User: What surface does this antibody Fv cover on its target, a Roadblock/LAMTOR2 domain-containing protein from a Euryarchaeota archaeon?

Target: MADVPPVLSVRPQSLTRVSEILSGLRRLPGVDGAALARMDGVMVAQILNRTVDHRRVASVSAGLVQTSNMAAQEIGRREASHTIVATAEGDIVVRQVGEDFALAVILRPEANLGLVLLHIGRASEELRVVLGSAAP

Starting design: VH: DVKLVESGGGLVKPGGSLKLSCAASGFTFSSYWMSWVRQTPEKRLEWVAIISSDGDEQYYSDSVKGRFTISRDNAKNTLYLQMSSLKSEDTAMYYCTRIGSFSTGKFGMDYWGQGTSVTVSS VL: DIQMTQSPASLSASVGETVTITCRASGNIDGFLAWYQQKQGKSPQLLVYNANNLADGVPSRFSGSGSGTQYSLKINSLQPEDFGSYYCQHYGGTSSTFGGGTKLEIK

Expert: It covers a mostly helical face, where a hydrophobic patch is bordered by charged side chains. HC and LC mark the binder's heavy and light chains, and unprefixed residues are the target's. Numbering is sequential along each chain. All structures and binding effects here are inferred by computation, not observed.

User: How does HC S31Y alter recognition of the target?

Expert: Predicted recognition improves. In CDR-H1, the serine only grazes E126 and V129, whereas tyrosine rests against R17 and V129, and HC S53 gains a backbone hydrogen bond to E125. The ring probably covers surface that serine cannot reach. This becomes the best design so far, and each trial builds on and is compared with whichever design holds that place.

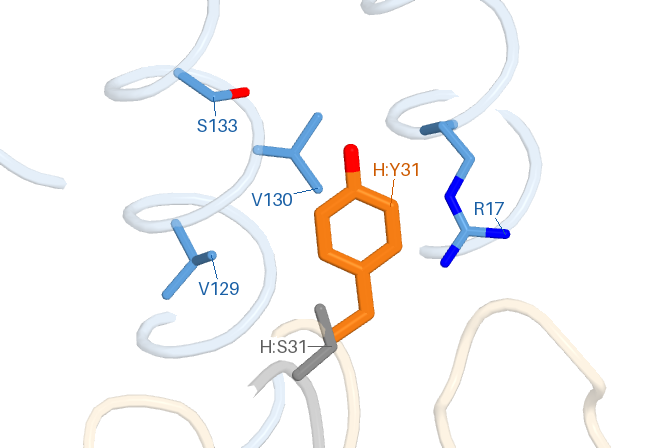
HC S31Y beside R17, V129, V130 and S133, with the old side chain gray, the new one orange and target residues blue. The close-ups each come from a single predicted structure, whose polar contacts are dashed; only those that persist from model to model count as bonds in the text.

User: Is HC Y31L likely to make the binder stickier?

Expert: No, it is predicted to be less sticky. Leucine keeps V129 but loses R17. The backbone bonds from HC S53 and HC D54 to E125 also go, as does LC Y91's packing against H119. Spanning R17 and V129 seems to need tyrosine's reach, and tyrosine stays.

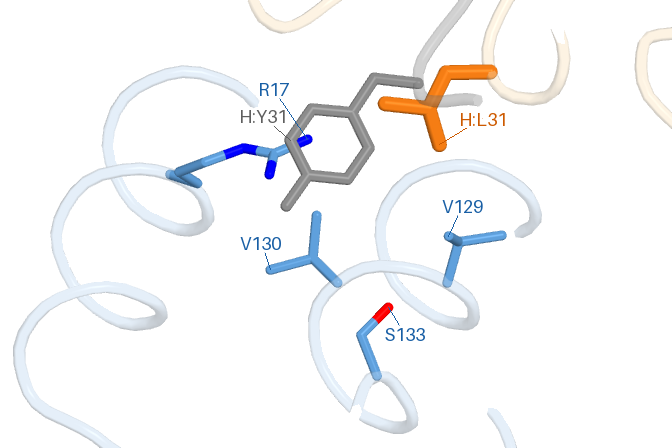
HC Y31L beside R17 and V129.

User: Would the binder bind better or worse after HC F102I?

Expert: Worse, according to the prediction. This CDR-H3 phenylalanine nestles among I21, G24, L25, L28, H119, R122, A123 and E126. Isoleucine loses L28, suggesting that it fills the pocket less fully. HC S103 gains contacts, but CDR-H2 loses its backbone bonds to E125 and its salt bridge to R128.

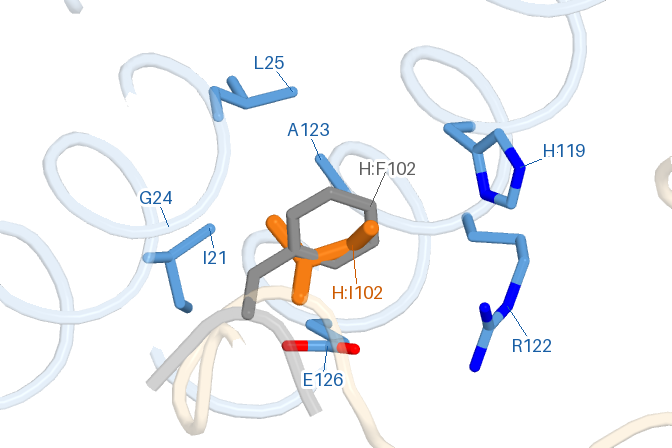
HC F102I among I21, L25, H119, R122 and E126.

User: Does HC S101A + LC F32S render the binder less effective?

Expert: Yes, predicted binding is far poorer. HC S101 only brushes R122 and E126, while LC F32 in CDR-L1 covers L28, P29, L115, V116 and H119. Removing that ring is a plausible cause, but the variant cannot be placed reliably, and neither substitution is isolated.

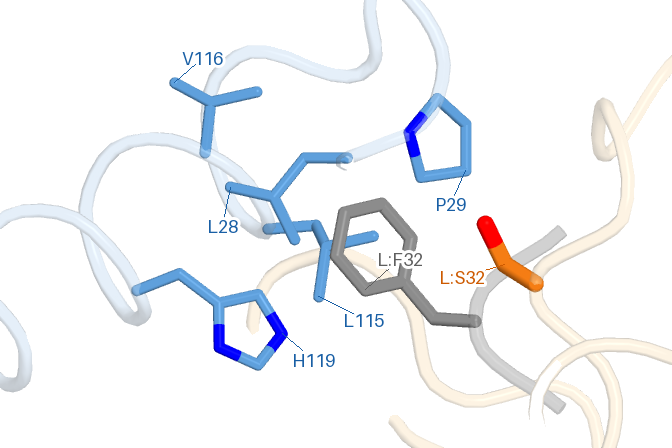
LC F32S with L28, P29, L115, V116 and H119.

User: Does HC S52K + HC F102M reduce affinity?

Expert: Yes, predicted affinity falls sharply. Lysine turns a marginal contact with E125 into a salt bridge, yet the neighbouring backbone bonds to E125 disappear. Methionine lacks phenylalanine's contacts with G24 and R122, and LC Y91 stops packing against H119. Either substitution could be responsible.

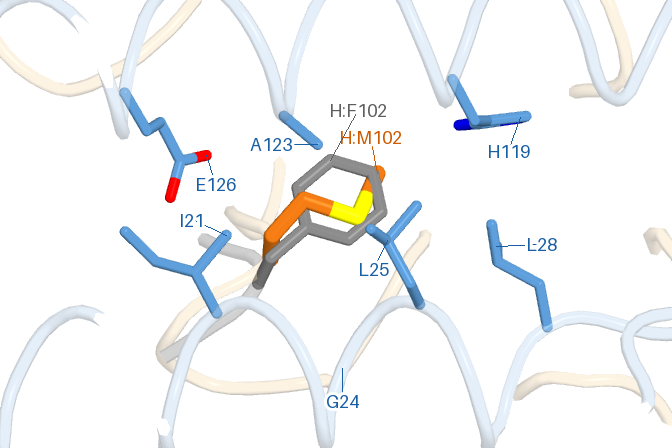
HC F102M among I21, L25, L28, H119, A123 and E126.

User: Does HC S101Y weaken binding?

Expert: Yes, greatly, in the prediction. The serine lies at the edge of R122 and E126, next to pocket-filling HC F102. A bulky ring might disturb this loop, but there is no dependable model of the complex to confirm it.

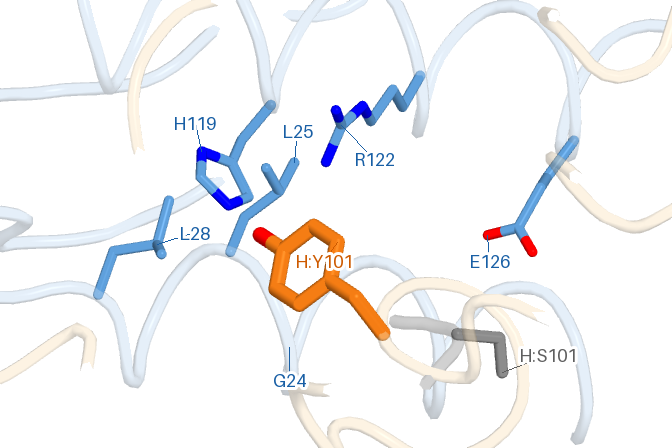
HC S101Y with G24, L25, L28, H119, R122 and E126.

User: How does HC S53A alter recognition?

Expert: Computed recognition worsens greatly. This CDR-H2 serine hydrogen-bonds to E125 through both backbone and side chain. Alanine removes only the hydroxyl, which suggests that its bond to the carboxylate matters, although the variant's placement is uncertain.

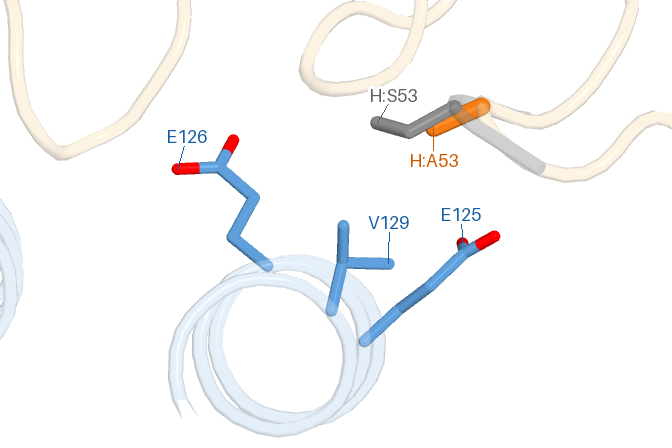
HC S53A near E125, E126 and V129.

User: Is LC I29L likely to make the binder stickier?

Expert: No, it is expected to be less sticky. Both side chains hardly reach L115, but LC H90 loses its contact with that residue. The altered branching may shift the light-chain loops indirectly.

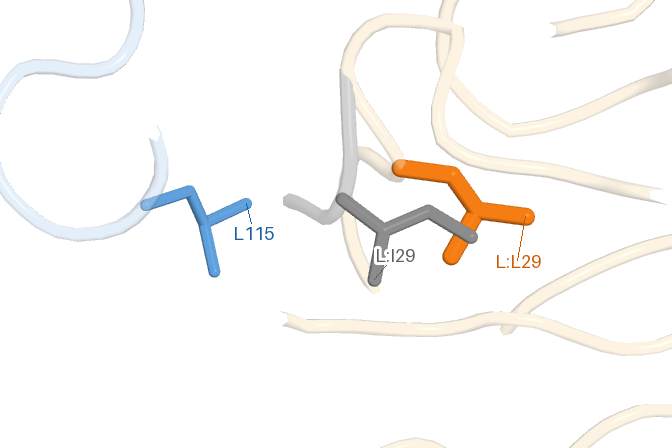
LC I29L near L115.

User: Would binding be better or worse after LC Y91N?

Expert: Far worse, as modelled. The CDR-L3 tyrosine lies against H119 and makes a backbone hydrogen bond to it, while asparagine scarcely meets it. LC G92 gains a backbone bond to H119 and LC T94 reaches L118, but LC H90 loses L115. The new contacts apparently cannot replace a large ring against the histidine.

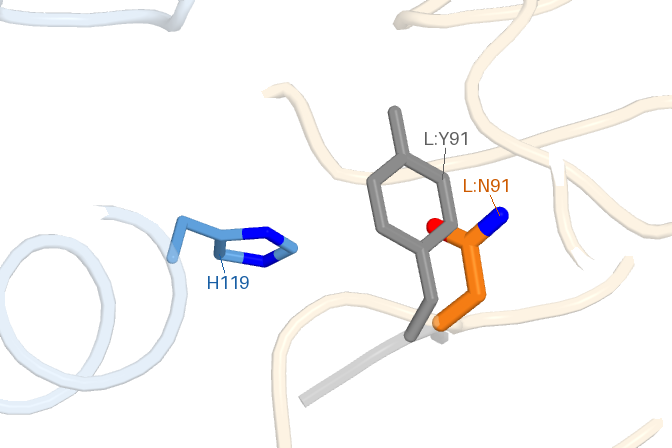
LC Y91N beside H119.

User: Does HC Y31L + HC F107Y render the binder less effective?

Expert: Yes, it is predicted to be much less effective. Leucine again loses R17, and HC S53 loses its backbone bond to E125. The new CDR-H3 tyrosine keeps G24 and L28 and hydrogen-bonds to G24's backbone, but gives up R27. The pair fares worse than HC Y31L alone, so the added hydroxyl probably carries its own cost.

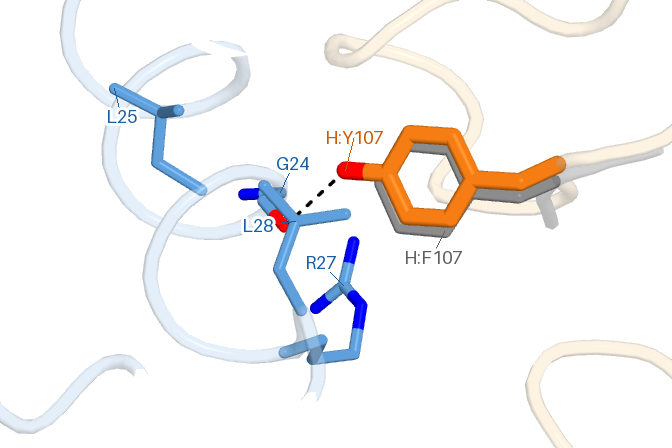
HC F107Y beside G24, L25, R27 and L28.

User: Does HC D54Y + LC Y91H reduce affinity?

Expert: Yes, it reduces computed affinity. HC Y54 reaches V129, A135 and the backbone of S133, and removes a negative charge near E125. However, the R128 salt bridge goes, HC D56 now approaches E125 with a like charge, and LC H91 makes little contact with H119. The two substitutions' effects cannot be separated.

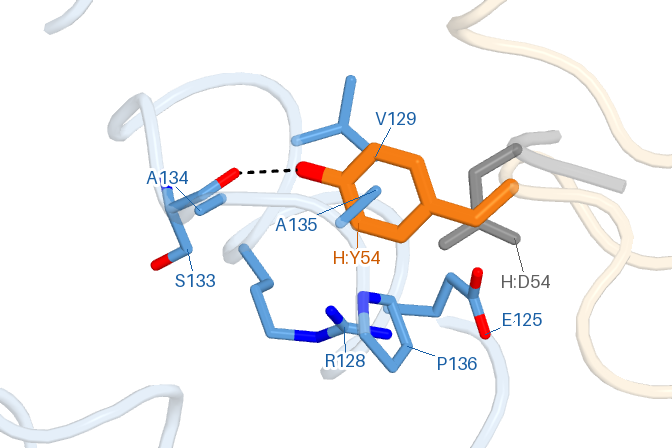
HC D54Y near E125, R128, V129, S133 and A135.

User: Does HC S103A weaken binding?

Expert: No, it strengthens predicted binding. This CDR-H3 position exchanges a hydrogen bond to R17 for packing against R17 and E20, while HC S101 gains a hydrogen bond to E126. A methyl group may suit the nonpolar stems of those charged side chains. It joins HC S31Y in the best design so far.

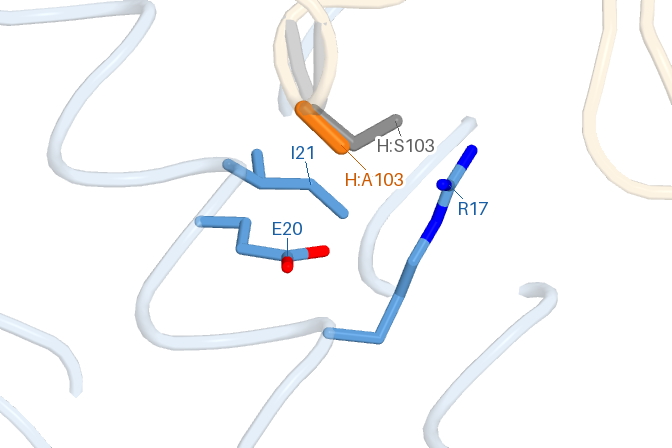
HC S103A beside R17, E20 and I21.

User: How does HC W33E + LC Y91L alter recognition?

Expert: Predicted recognition becomes far worse. The CDR-H1 tryptophan lies against R122 and E125 and hydrogen-bonds to the latter, while LC Y91 holds H119. Both rings are removed, and glutamate could repel E125, though no trustworthy bound arrangement emerges to show which matters.

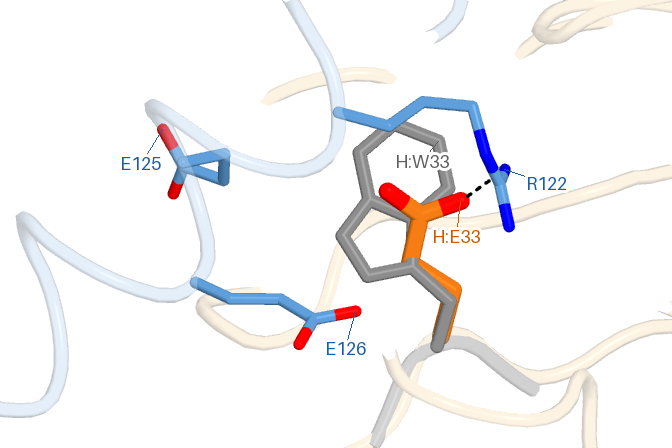
HC W33E with R122, E125 and E126.

User: Is HC D54Q + LC F32V likely to make the binder stickier?

Expert: No, it is modelled as far less sticky. Glutamine touches V129 but forfeits the R128 salt bridge and the backbone bond to E125. Valine retains H119 but uncovers P29, L115 and V116. HC S53 and HC S101 also lose hydrogen bonds, so the damage may involve both chains.

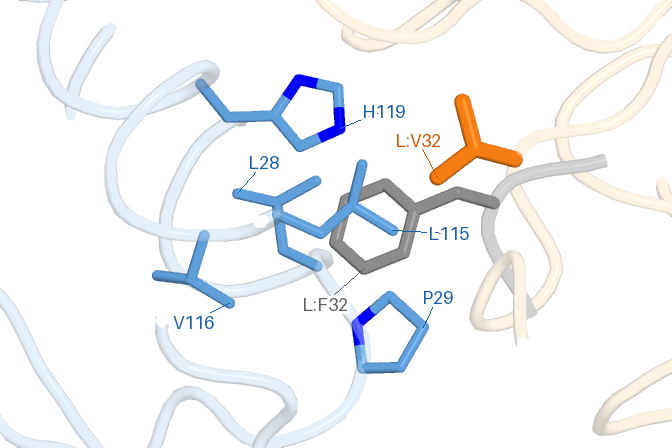
LC F32V with P29, L115, V116 and H119.

User: Would the binder bind better or worse after HC G105Y + LC N28H?

Expert: Better, by prediction. In CDR-H3, glycine only skims R27, whereas tyrosine settles against G24 and R27. In CDR-L1, faint contacts with N112 and L115 give way to a backbone hydrogen bond to N112. Either gain could explain the result, and both substitutions are carried forward.

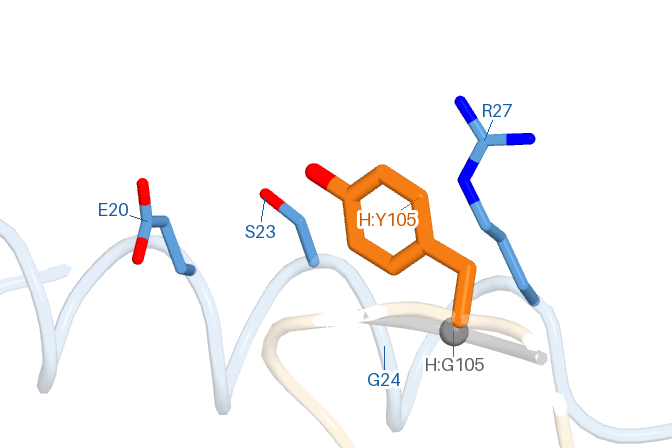
HC G105Y beside E20, S23, G24 and R27.

User: Does HC E57D + HC G100L render the binder less effective?

Expert: Yes, expected binding is far weaker. HC E57 is peripheral, hardly meeting E125, while HC G100 bonds to R122 through its backbone. Leucine might crowd or reshape CDR-H3, but the variant has no reliable placement and the cause remains open.

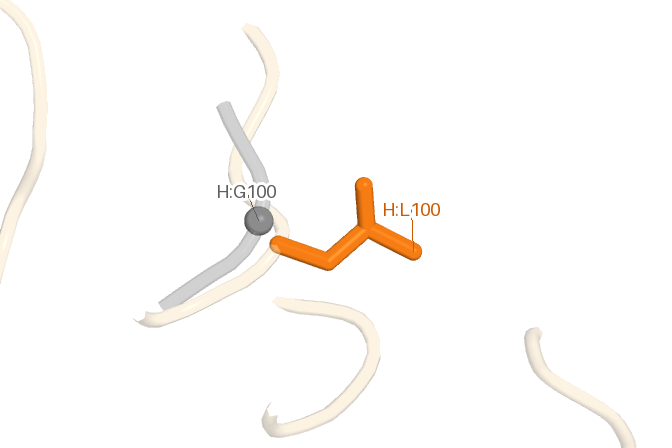
HC G100L, with the variant laid onto the earlier design's pose.

User: Which design is best overall?

Expert: The one carrying HC S31Y + HC S103A + HC G105Y + LC N28H. It is predicted to bind far better than the start, with a confidently modelled interface.

Final design: VH: DVKLVESGGGLVKPGGSLKLSCAASGFTFSYYWMSWVRQTPEKRLEWVAIISSDGDEQYYSDSVKGRFTISRDNAKNTLYLQMSSLKSEDTAMYYCTRIGSFATYKFGMDYWGQGTSVTVSS VL: DIQMTQSPASLSASVGETVTITCRASGHIDGFLAWYQQKQGKSPQLLVYNANNLADGVPSRFSGSGSGTQYSLKINSLQPEDFGSYYCQHYGGTSSTFGGGTKLEIK

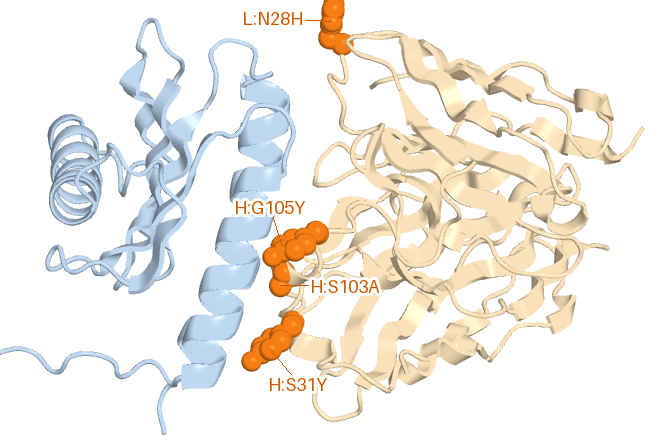
The final complex, with the target pale blue, the binder pale orange and side chains that differ from the start as orange spheres.

User: What does this target want from a binder?

Expert: The predictions favor an aromatic core: HC F102 in the pocket between helices, HC F107 on G24 and L28, LC F32 across P29, L115 and V116, and LC Y91 against H119. Beside it, they favor hydrogen-bond donors for E125 at HC W33 and HC S53, with acidic HC D54 facing R128.

Gains come around the rim, from tyrosine at HC 31, alanine at HC 103, and tyrosine at HC 105 together with histidine at LC 28.

The predictions argue against shrinking the core rings, removing the hydroxyl of HC S53, adding one to HC F107, or putting bulk at HC G100 or HC S101, though several of these lessons rest on paired substitutions. A new salt bridge or hydrogen bond is not expected to be enough when core packing or the bonds to E125 are lost along with it.